A binder for this bacterial DUF3303 domain-containing protein faces a mixed chemical surface. The site runs across β-strands that offer aromatic and aliphatic side chains, interspersed with polar and charged groups. The problem is to cover the greasy parts without leaving polar atoms short of partners. All the structures and outcomes here come from modelling, and none has been checked by experiment.

Target sequence: MKKYMVIENFKPGLMEENYKVYNAKGRQFPEGLHYLNSWANTEKNICFQLMESNDEALFYEWFKKWDKFVDFELFPLD

Starting binder: MSLKEEFEELAKDSNTLASVLAYLFLKRPRLAVRMVKFFKDSKDEETRKTVEEIEKIMEKYGVVFSEDSDELYFKN

Here is the predicted structure of the unmutated complex.
């Protein structure tokens, strides 16, 4: 499996709705996309999330589920 | 010991912020610098201490952060 850094840039103004969806459904990772760790600074609405997968396309599938709330950046860490 | 060797040692065992930053300085240094600058003023004490640890290692080998970019230099 390859490791990836995902940067989650949370859109301001939508944080309350985002929290409601997150609390109800969790992160909704597709099968084969694995969370390892994350680090956030709540003052800046950004989270750096370490993840692992054998299929980079799964990240883009997952990003579509959250694109209303989050602008994503993806960095392979191989 | 060299800067590379210190970061290789720190990087080898975990998915902690310290290990990840050490790995990133070896493989994706611009992303590593971005993360260090992002977390330097974090209100989370553990995060700040981790960034301070990384900065101390870099200072030991004379590495300086650019004020205007995600670049690194060596002093002389």
């Amino acid at each position: 499996m390859k490791k990836y850094m995902v940067i989650e840039n949370f859109k301001p103004g939508l944080m309350e709705e985002n929290y409601k969806v997150y609390n109800a459904k969790g992160r909704q990772f597709p099968e084969g996309l694995h969370y390892l760790n994350s680090w956030a600074n709540t003052e800046k609405n950004i989270c750096f999330q370490l993840m692992e997968s054998n299929d980079e396309a799964l990240f883009y599938e997952w990003f579509k589920k959250w694109d209303k709330f989050v602008d994503f950046e993806l960095f392979p860490l191989d | 010991m060299s800067l590379k060797e210190e970061f290789e040692e720190l990087a080898k065992d975990s998915n902690t912020l310290a290990s990840v930053l050490a790995y990133l300085f070896l493989k994706r240094p611009r992303l590593a610098v971005r993360m260090v600058k992002f977390f330097k003023d974090s209100k989370d004490e553990e995060t700040r201490k981790t960034v301070e640890e990384i900065e101390k290692i870099m200072e030991k080998y004379g590495v300086v952060f650019s004020e205007d970019s995600d670049e690194l230099y060596f002093k002389n």

Each variant is built on the incumbent, the best design so far, and compared with it. Substitutions always refer to the binder.

## Loop position 41

What does lengthening an acidic side chain with D41E do? It is predicted to be tolerated, and the incumbent stays. The aspartate forms a salt bridge with target K44, whereas the glutamate finds no steady partner. This suggests that the ion pair contributes little.

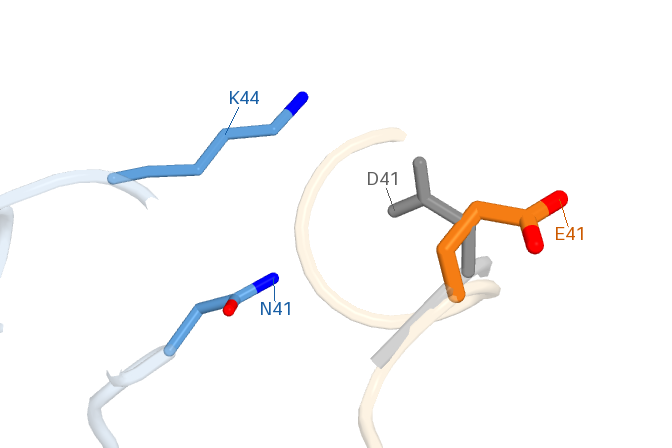
D41E near target N41 and K44, with the old side chain gray, the new one orange and target residues blue. Only one of the repeated predictions is pictured each time, with dashes for its possible hydrogen bonds; only those that persist from model to model count as bonds in the text.

## Position 31 in helix 3

Can L31V stand in for the leucine? This variant comes out behind in the prediction and is dropped. Leucine packs on target M5 and F75, but valine reaches only F75. Binder N15 and R28 also lose their packing on target L36 and F75, respectively. The shorter side chain probably underfills this hydrophobic patch.

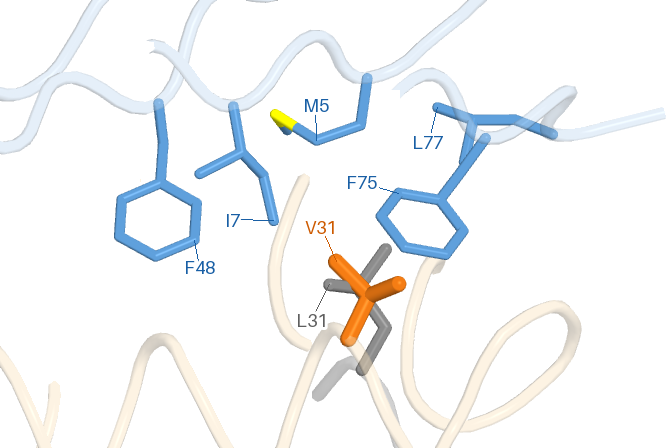
L31V with target M5, I7, F48, F75 and L77.

## Position 38 in helix 3

How does adding a hydroxyl through F38Y fare? It is predicted to be advantageous and gives a new incumbent. Both rings pack on target K44, I46 and F48. Packing on target N41 disappears, and the residue's backbone hydrogen bond moves from target K44 to N41. The hydroxyl has no evident partner, so the benefit may lie in how the backbone sits.

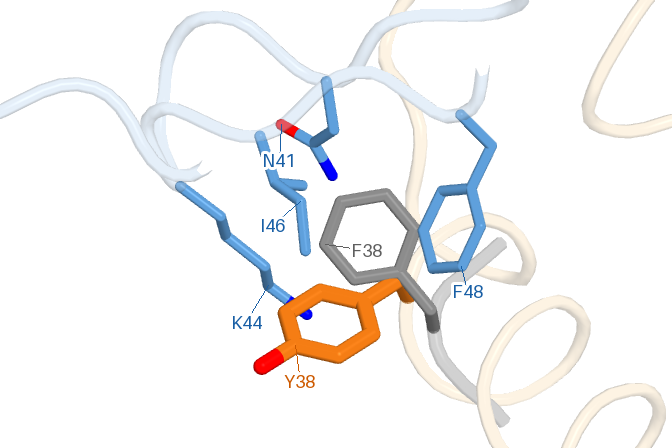
F38Y with target N41, K44, I46 and F48.

## Loop position 43

What follows from the charge reversal K43E? The prediction is essentially level, so lysine stays. It packs and forms a salt bridge with target E43, while the glutamate hydrogen-bonds to target T42 instead. One polar interaction appears to replace another.

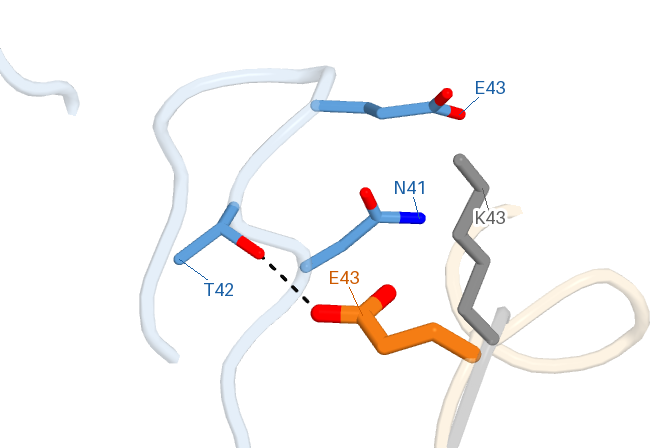
K43E with target N41, T42 and E43.

## Position 73 in strand 2

Does Y73L make a difference? It is predicted to be neutral and is not kept. Neither residue touches the target steadily, so there is little at the interface to change.

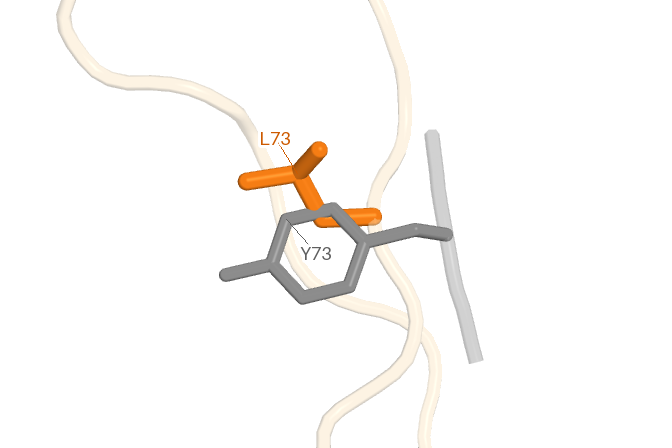
Y73L, with no target residue close enough to draw.

## Back to position 38

What happens when Y38A removes the ring? The variant comes out ahead in the prediction and becomes the incumbent. Alanine gives up packing on target K44 and I46 but retains F48 and the backbone hydrogen bond to target N41. Binder K37 also gains a backbone hydrogen bond to target K44. A small side chain plausibly lets the helix settle against these polar partners.

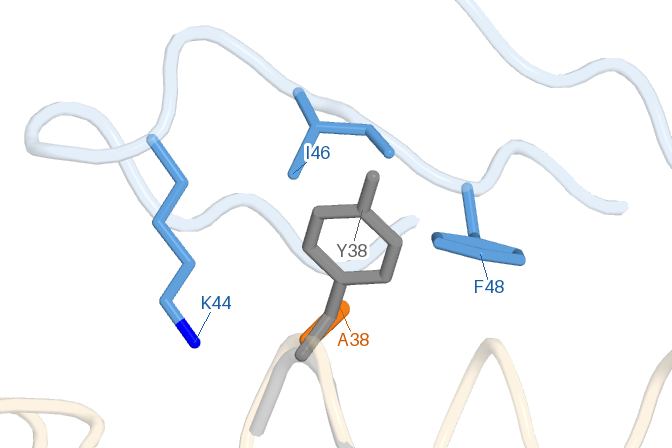
Y38A with target K44, I46 and F48.

## Arginine at 43

Is K43R any different from the lysine? The substitution is predicted to be tolerated, leaving the incumbent in place. Arginine, also long and positive, reproduces the packing and salt bridge with target E43.

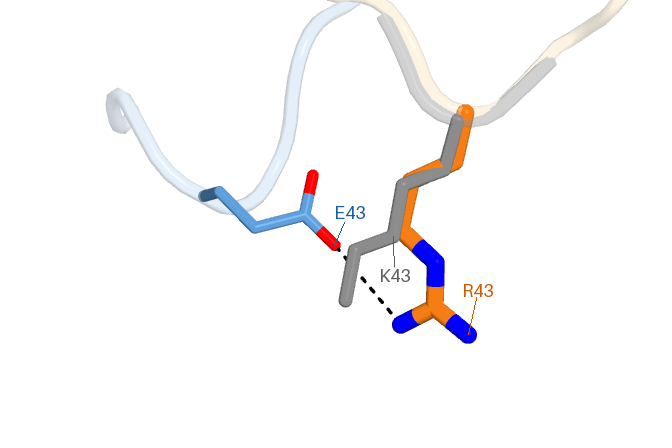
K43R with target E43.

## Loop position 16

What about removing a methyl group with T16S? The prediction barely moves, and threonine stays. Both residues only graze target N37 and W39, so the methyl seems to bury little surface.

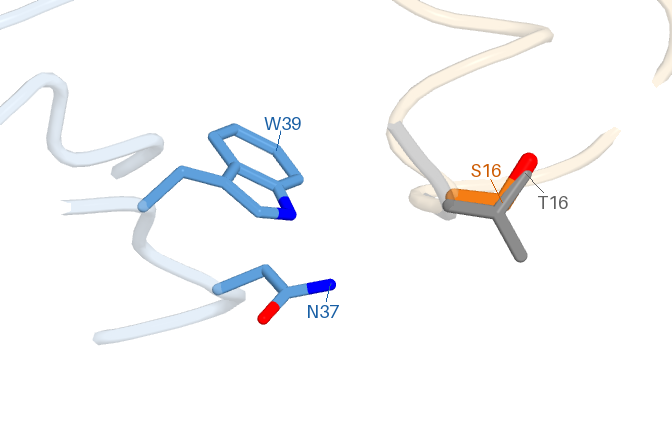
T16S with target N37 and W39.

## Positions 16 and 43

How does the combination T16S/K43E behave? It comes out about even in the prediction and is set aside. Serine still only brushes target N37 and W39. The glutamate loses lysine's salt bridge and lies near the like charge of target E43. With no evident penalty, charge pairing here seems to matter little.

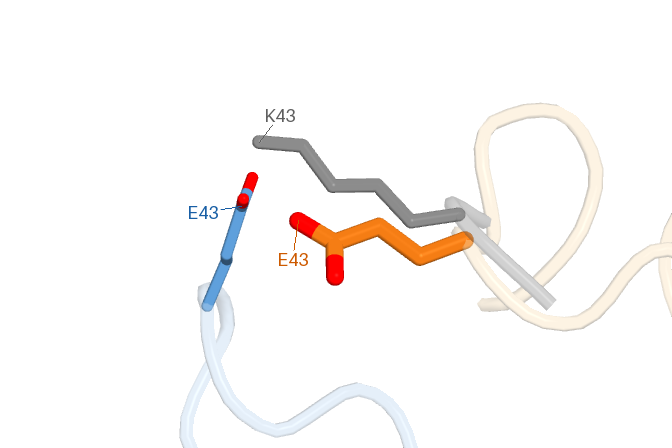
K43E with target E43.

## Loop position 28

Does R28V suit this loop? It is predicted to be damaging, so arginine remains. Arginine hydrogen-bonds to the backbone of target P76, while valine makes only glancing contact with target F75, P76 and L77. New packing of binder L31 on target I7 and F48 does not compensate. A short, branched, nonpolar residue may fit this spot poorly.

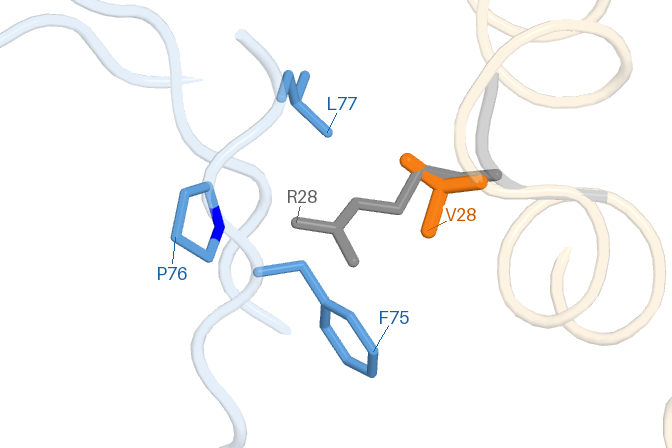
R28V with target F75, P76 and L77.

## Position 37 in helix 3

What does K37Y change? It is predicted to be tolerated but is not adopted. Both residues hydrogen-bond to target K44 through their own backbone, which presumably explains why the side chain can vary.

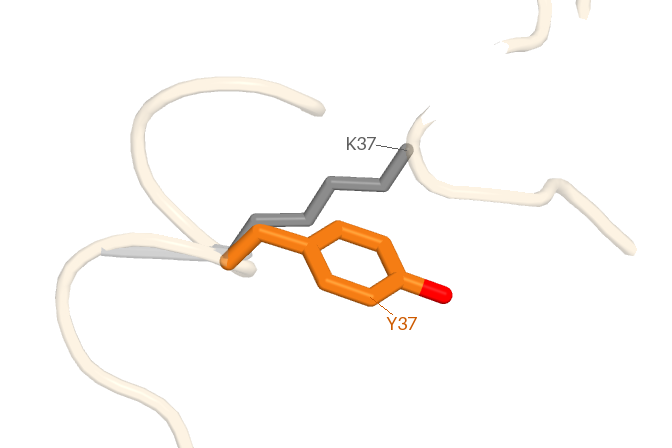
K37Y, with no target residue near enough to show.

## Histidine at 28

How does R28H compare with the arginine? The two are level in the prediction, and the incumbent stands. Histidine trades the hydrogen bond to the target's P76 backbone for one to the L77 backbone, and also packs on L77. The new contacts appear to be a fair exchange.

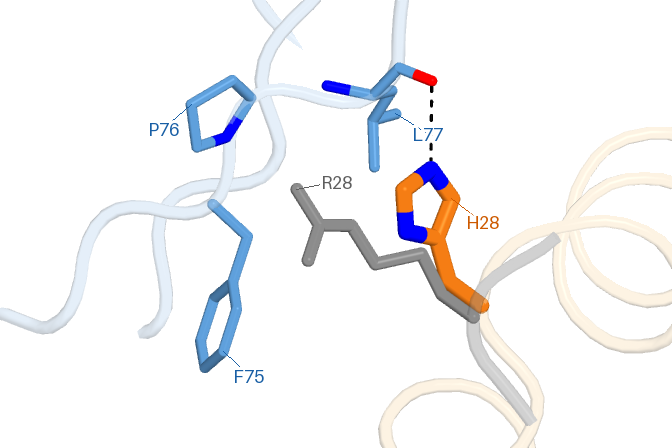
R28H with target F75, P76 and L77.

## Tyrosine at 28

And the larger ring of R28Y? This is predicted to be tolerated, without displacing the incumbent. In place of the bond to target P76, tyrosine packs on target L77 and hydrogen-bonds to the backbone and side chain of target D78. Extra contacts do not automatically improve a design.

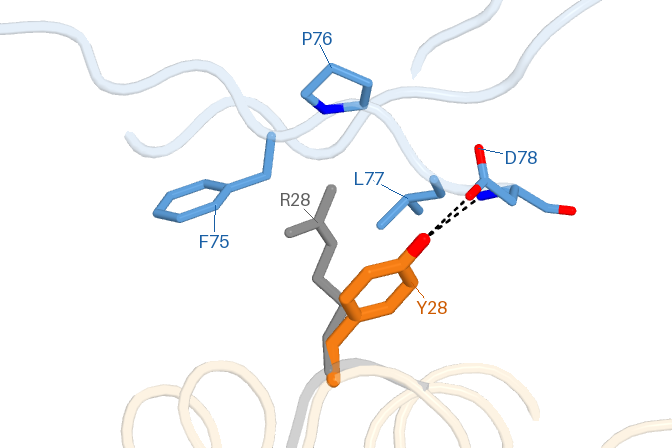
R28Y with target F75, P76, L77 and D78.

## Positions 31 and 37

What comes of L31M/K37E? The pair falls behind in the prediction and is discarded. Methionine packs on target M5 and F75 as leucine does, and glutamate retains the backbone hydrogen bond to target K44. Binder A38 loses its packing on target F48, which may contribute, but neither substitution can be singled out.

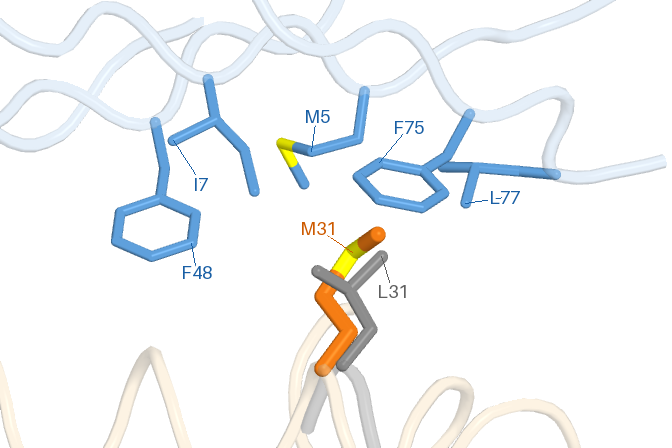
L31M with target M5, I7, F48, F75 and L77.

## Positions 17 and 34

How do the two tyrosines of L17Y/R34Y fare? Together they are predicted to be damaging, and neither is kept. In helix 2, Y17 packs on target W39 as leucine does. In helix 3, Y34 replaces the salt bridge to target E73 with a hydrogen bond and packs on target I7, I46, F48 and E73.

Binder A38 and T47 gain packing on target I46 and W39, respectively, while binder D41 loses its salt bridge to target K44. The lost ion pairs may outweigh the added packing, though the two substitutions cannot be separated.

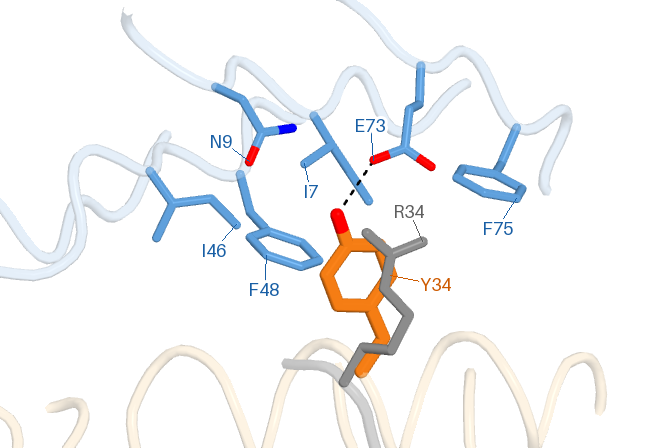
R34Y with target I7, N9, I46, F48, E73 and F75.

## Lysine at 28

Can R28K serve in place of arginine? It is predicted to be tolerated, and the incumbent is unchanged. Lysine loses the hydrogen bond and only skims target P76, so that bond seems dispensable. Arginine, histidine, tyrosine and lysine all have more reach than valine and carry a polar group, and either feature could explain the pattern.

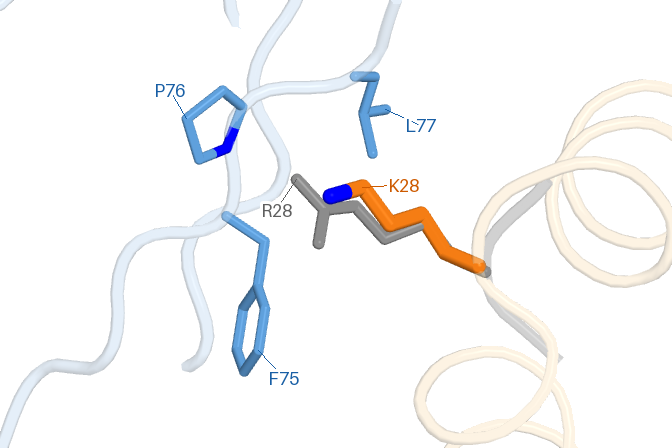
R28K with target F75, P76 and L77.

## Position 17 in helix 2

What does the isomer swap L17I do? It comes out behind in the prediction, so leucine stays. Both residues pack on target W39. Elsewhere, binder M35 loses target M5 while binder L31 gains target I7. The local contacts do not explain the result, although branching close to the backbone could disturb the helix.

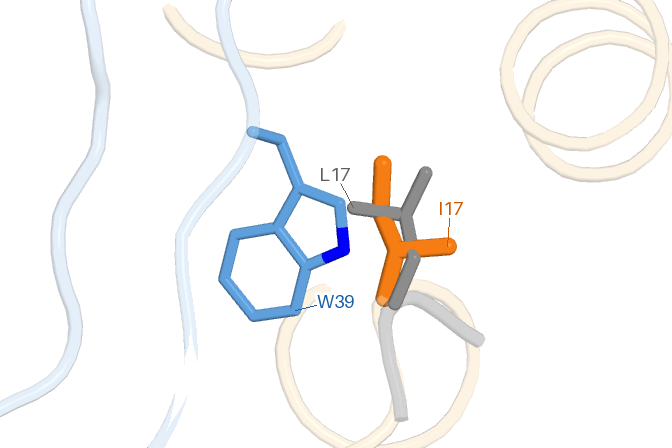
L17I with target W39.

## Positions 39 and 43

What is the effect of F39L/K43E? The pair is predicted to be advantageous and becomes the incumbent. In helix 3, leucine retains phenylalanine's packing on target W39, A40 and F48 but releases target N41. The glutamate gives up lysine's salt bridge to target E43, packs on target N41 and T42, and hydrogen-bonds to T42's backbone and side chain. Binder S42 gains a hydrogen bond to the backbone of target A40.

The smaller leucine may let the following loop move closer. However, F39L is never tried alone and K43E is neutral in earlier variants, so the credit belongs to the pair.

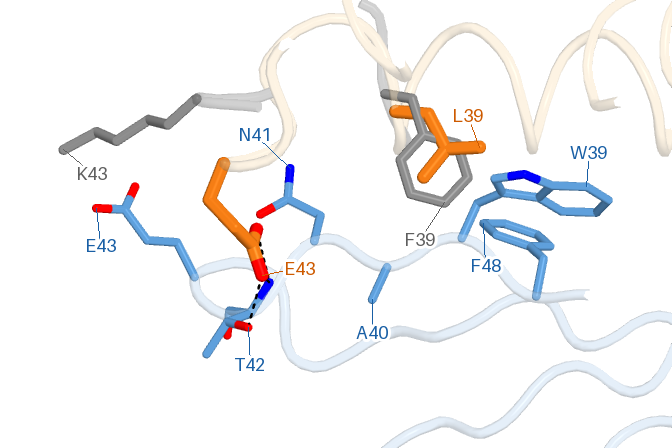
F39L/K43E with target W39, A40, N41, T42, E43 and F48.

## Loop position 42

Does removing a hydroxyl with S42A matter? The prediction shows no real change, and serine is retained. Alanine loses the hydrogen bond to the target's A40 backbone and sits loosely beside target A40 and N41. Binder E43 gains a hydrogen bond to the backbone of target E43, perhaps offsetting the loss.

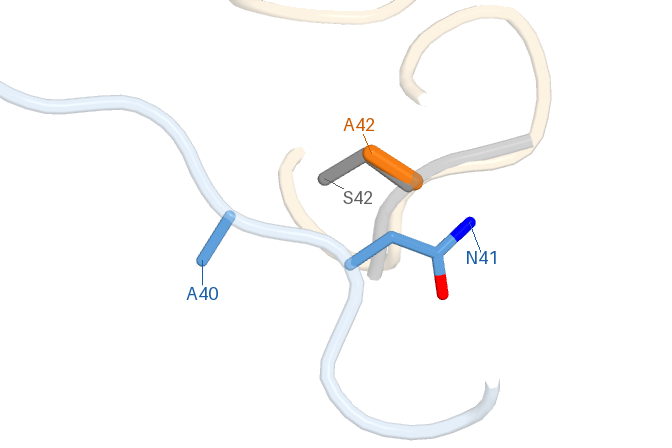
S42A with target A40 and N41.

## The resulting design and its lessons

The best design carries F38A/F39L/K43E. It comes out far ahead of the start in the prediction, with a confidently modelled interface.

Final binder: MSLKEEFEELAKDSNTLASVLAYLFLKRPRLAVRMVKALKDSEDEETRKTVEEIEKIMEKYGVVFSEDSDELYFKN

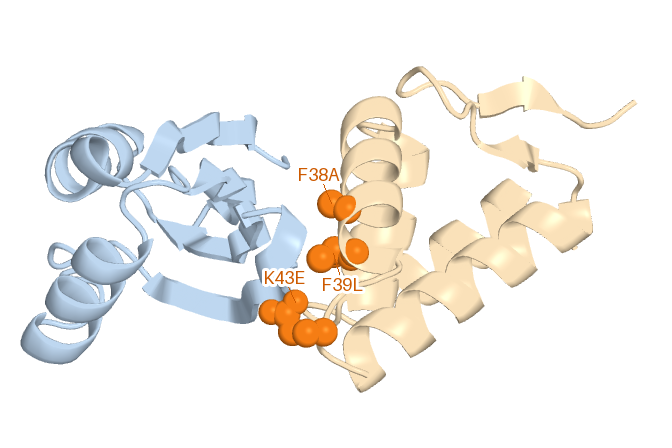
The final complex, with the target pale blue, the binder pale orange and side chains that differ from the start as orange spheres.

The predictions favor a hydrophobic core in which binder L17 and V20 cover target W39, and binder L31, M35 and L39 cover target M5, F75, F48 and W39. Leucine is the preferred residue among those tried at 17 and 31. Position 38 does best with a small alanine, and leucine at 39 paired with glutamate at 43 suits the target's stretch from W39 to T42.

Around that core, binder N15 hydrogen-bonds to target K3 and N37, and binder Y23 to the target's L77 backbone, though neither is varied. Binder R34 pairs with target E73, and position 28 accepts several longer side chains bearing polar groups. Positions 16, 37, 41, 42 and 73 each tolerate the single substitution tried there.

The predictions argue against isoleucine at 17, valine at 28 or 31, and the combinations L31M/K37E and L17Y/R34Y. Overall, they favor close hydrophobic fit bordered by backbone hydrogen bonds over added bulk.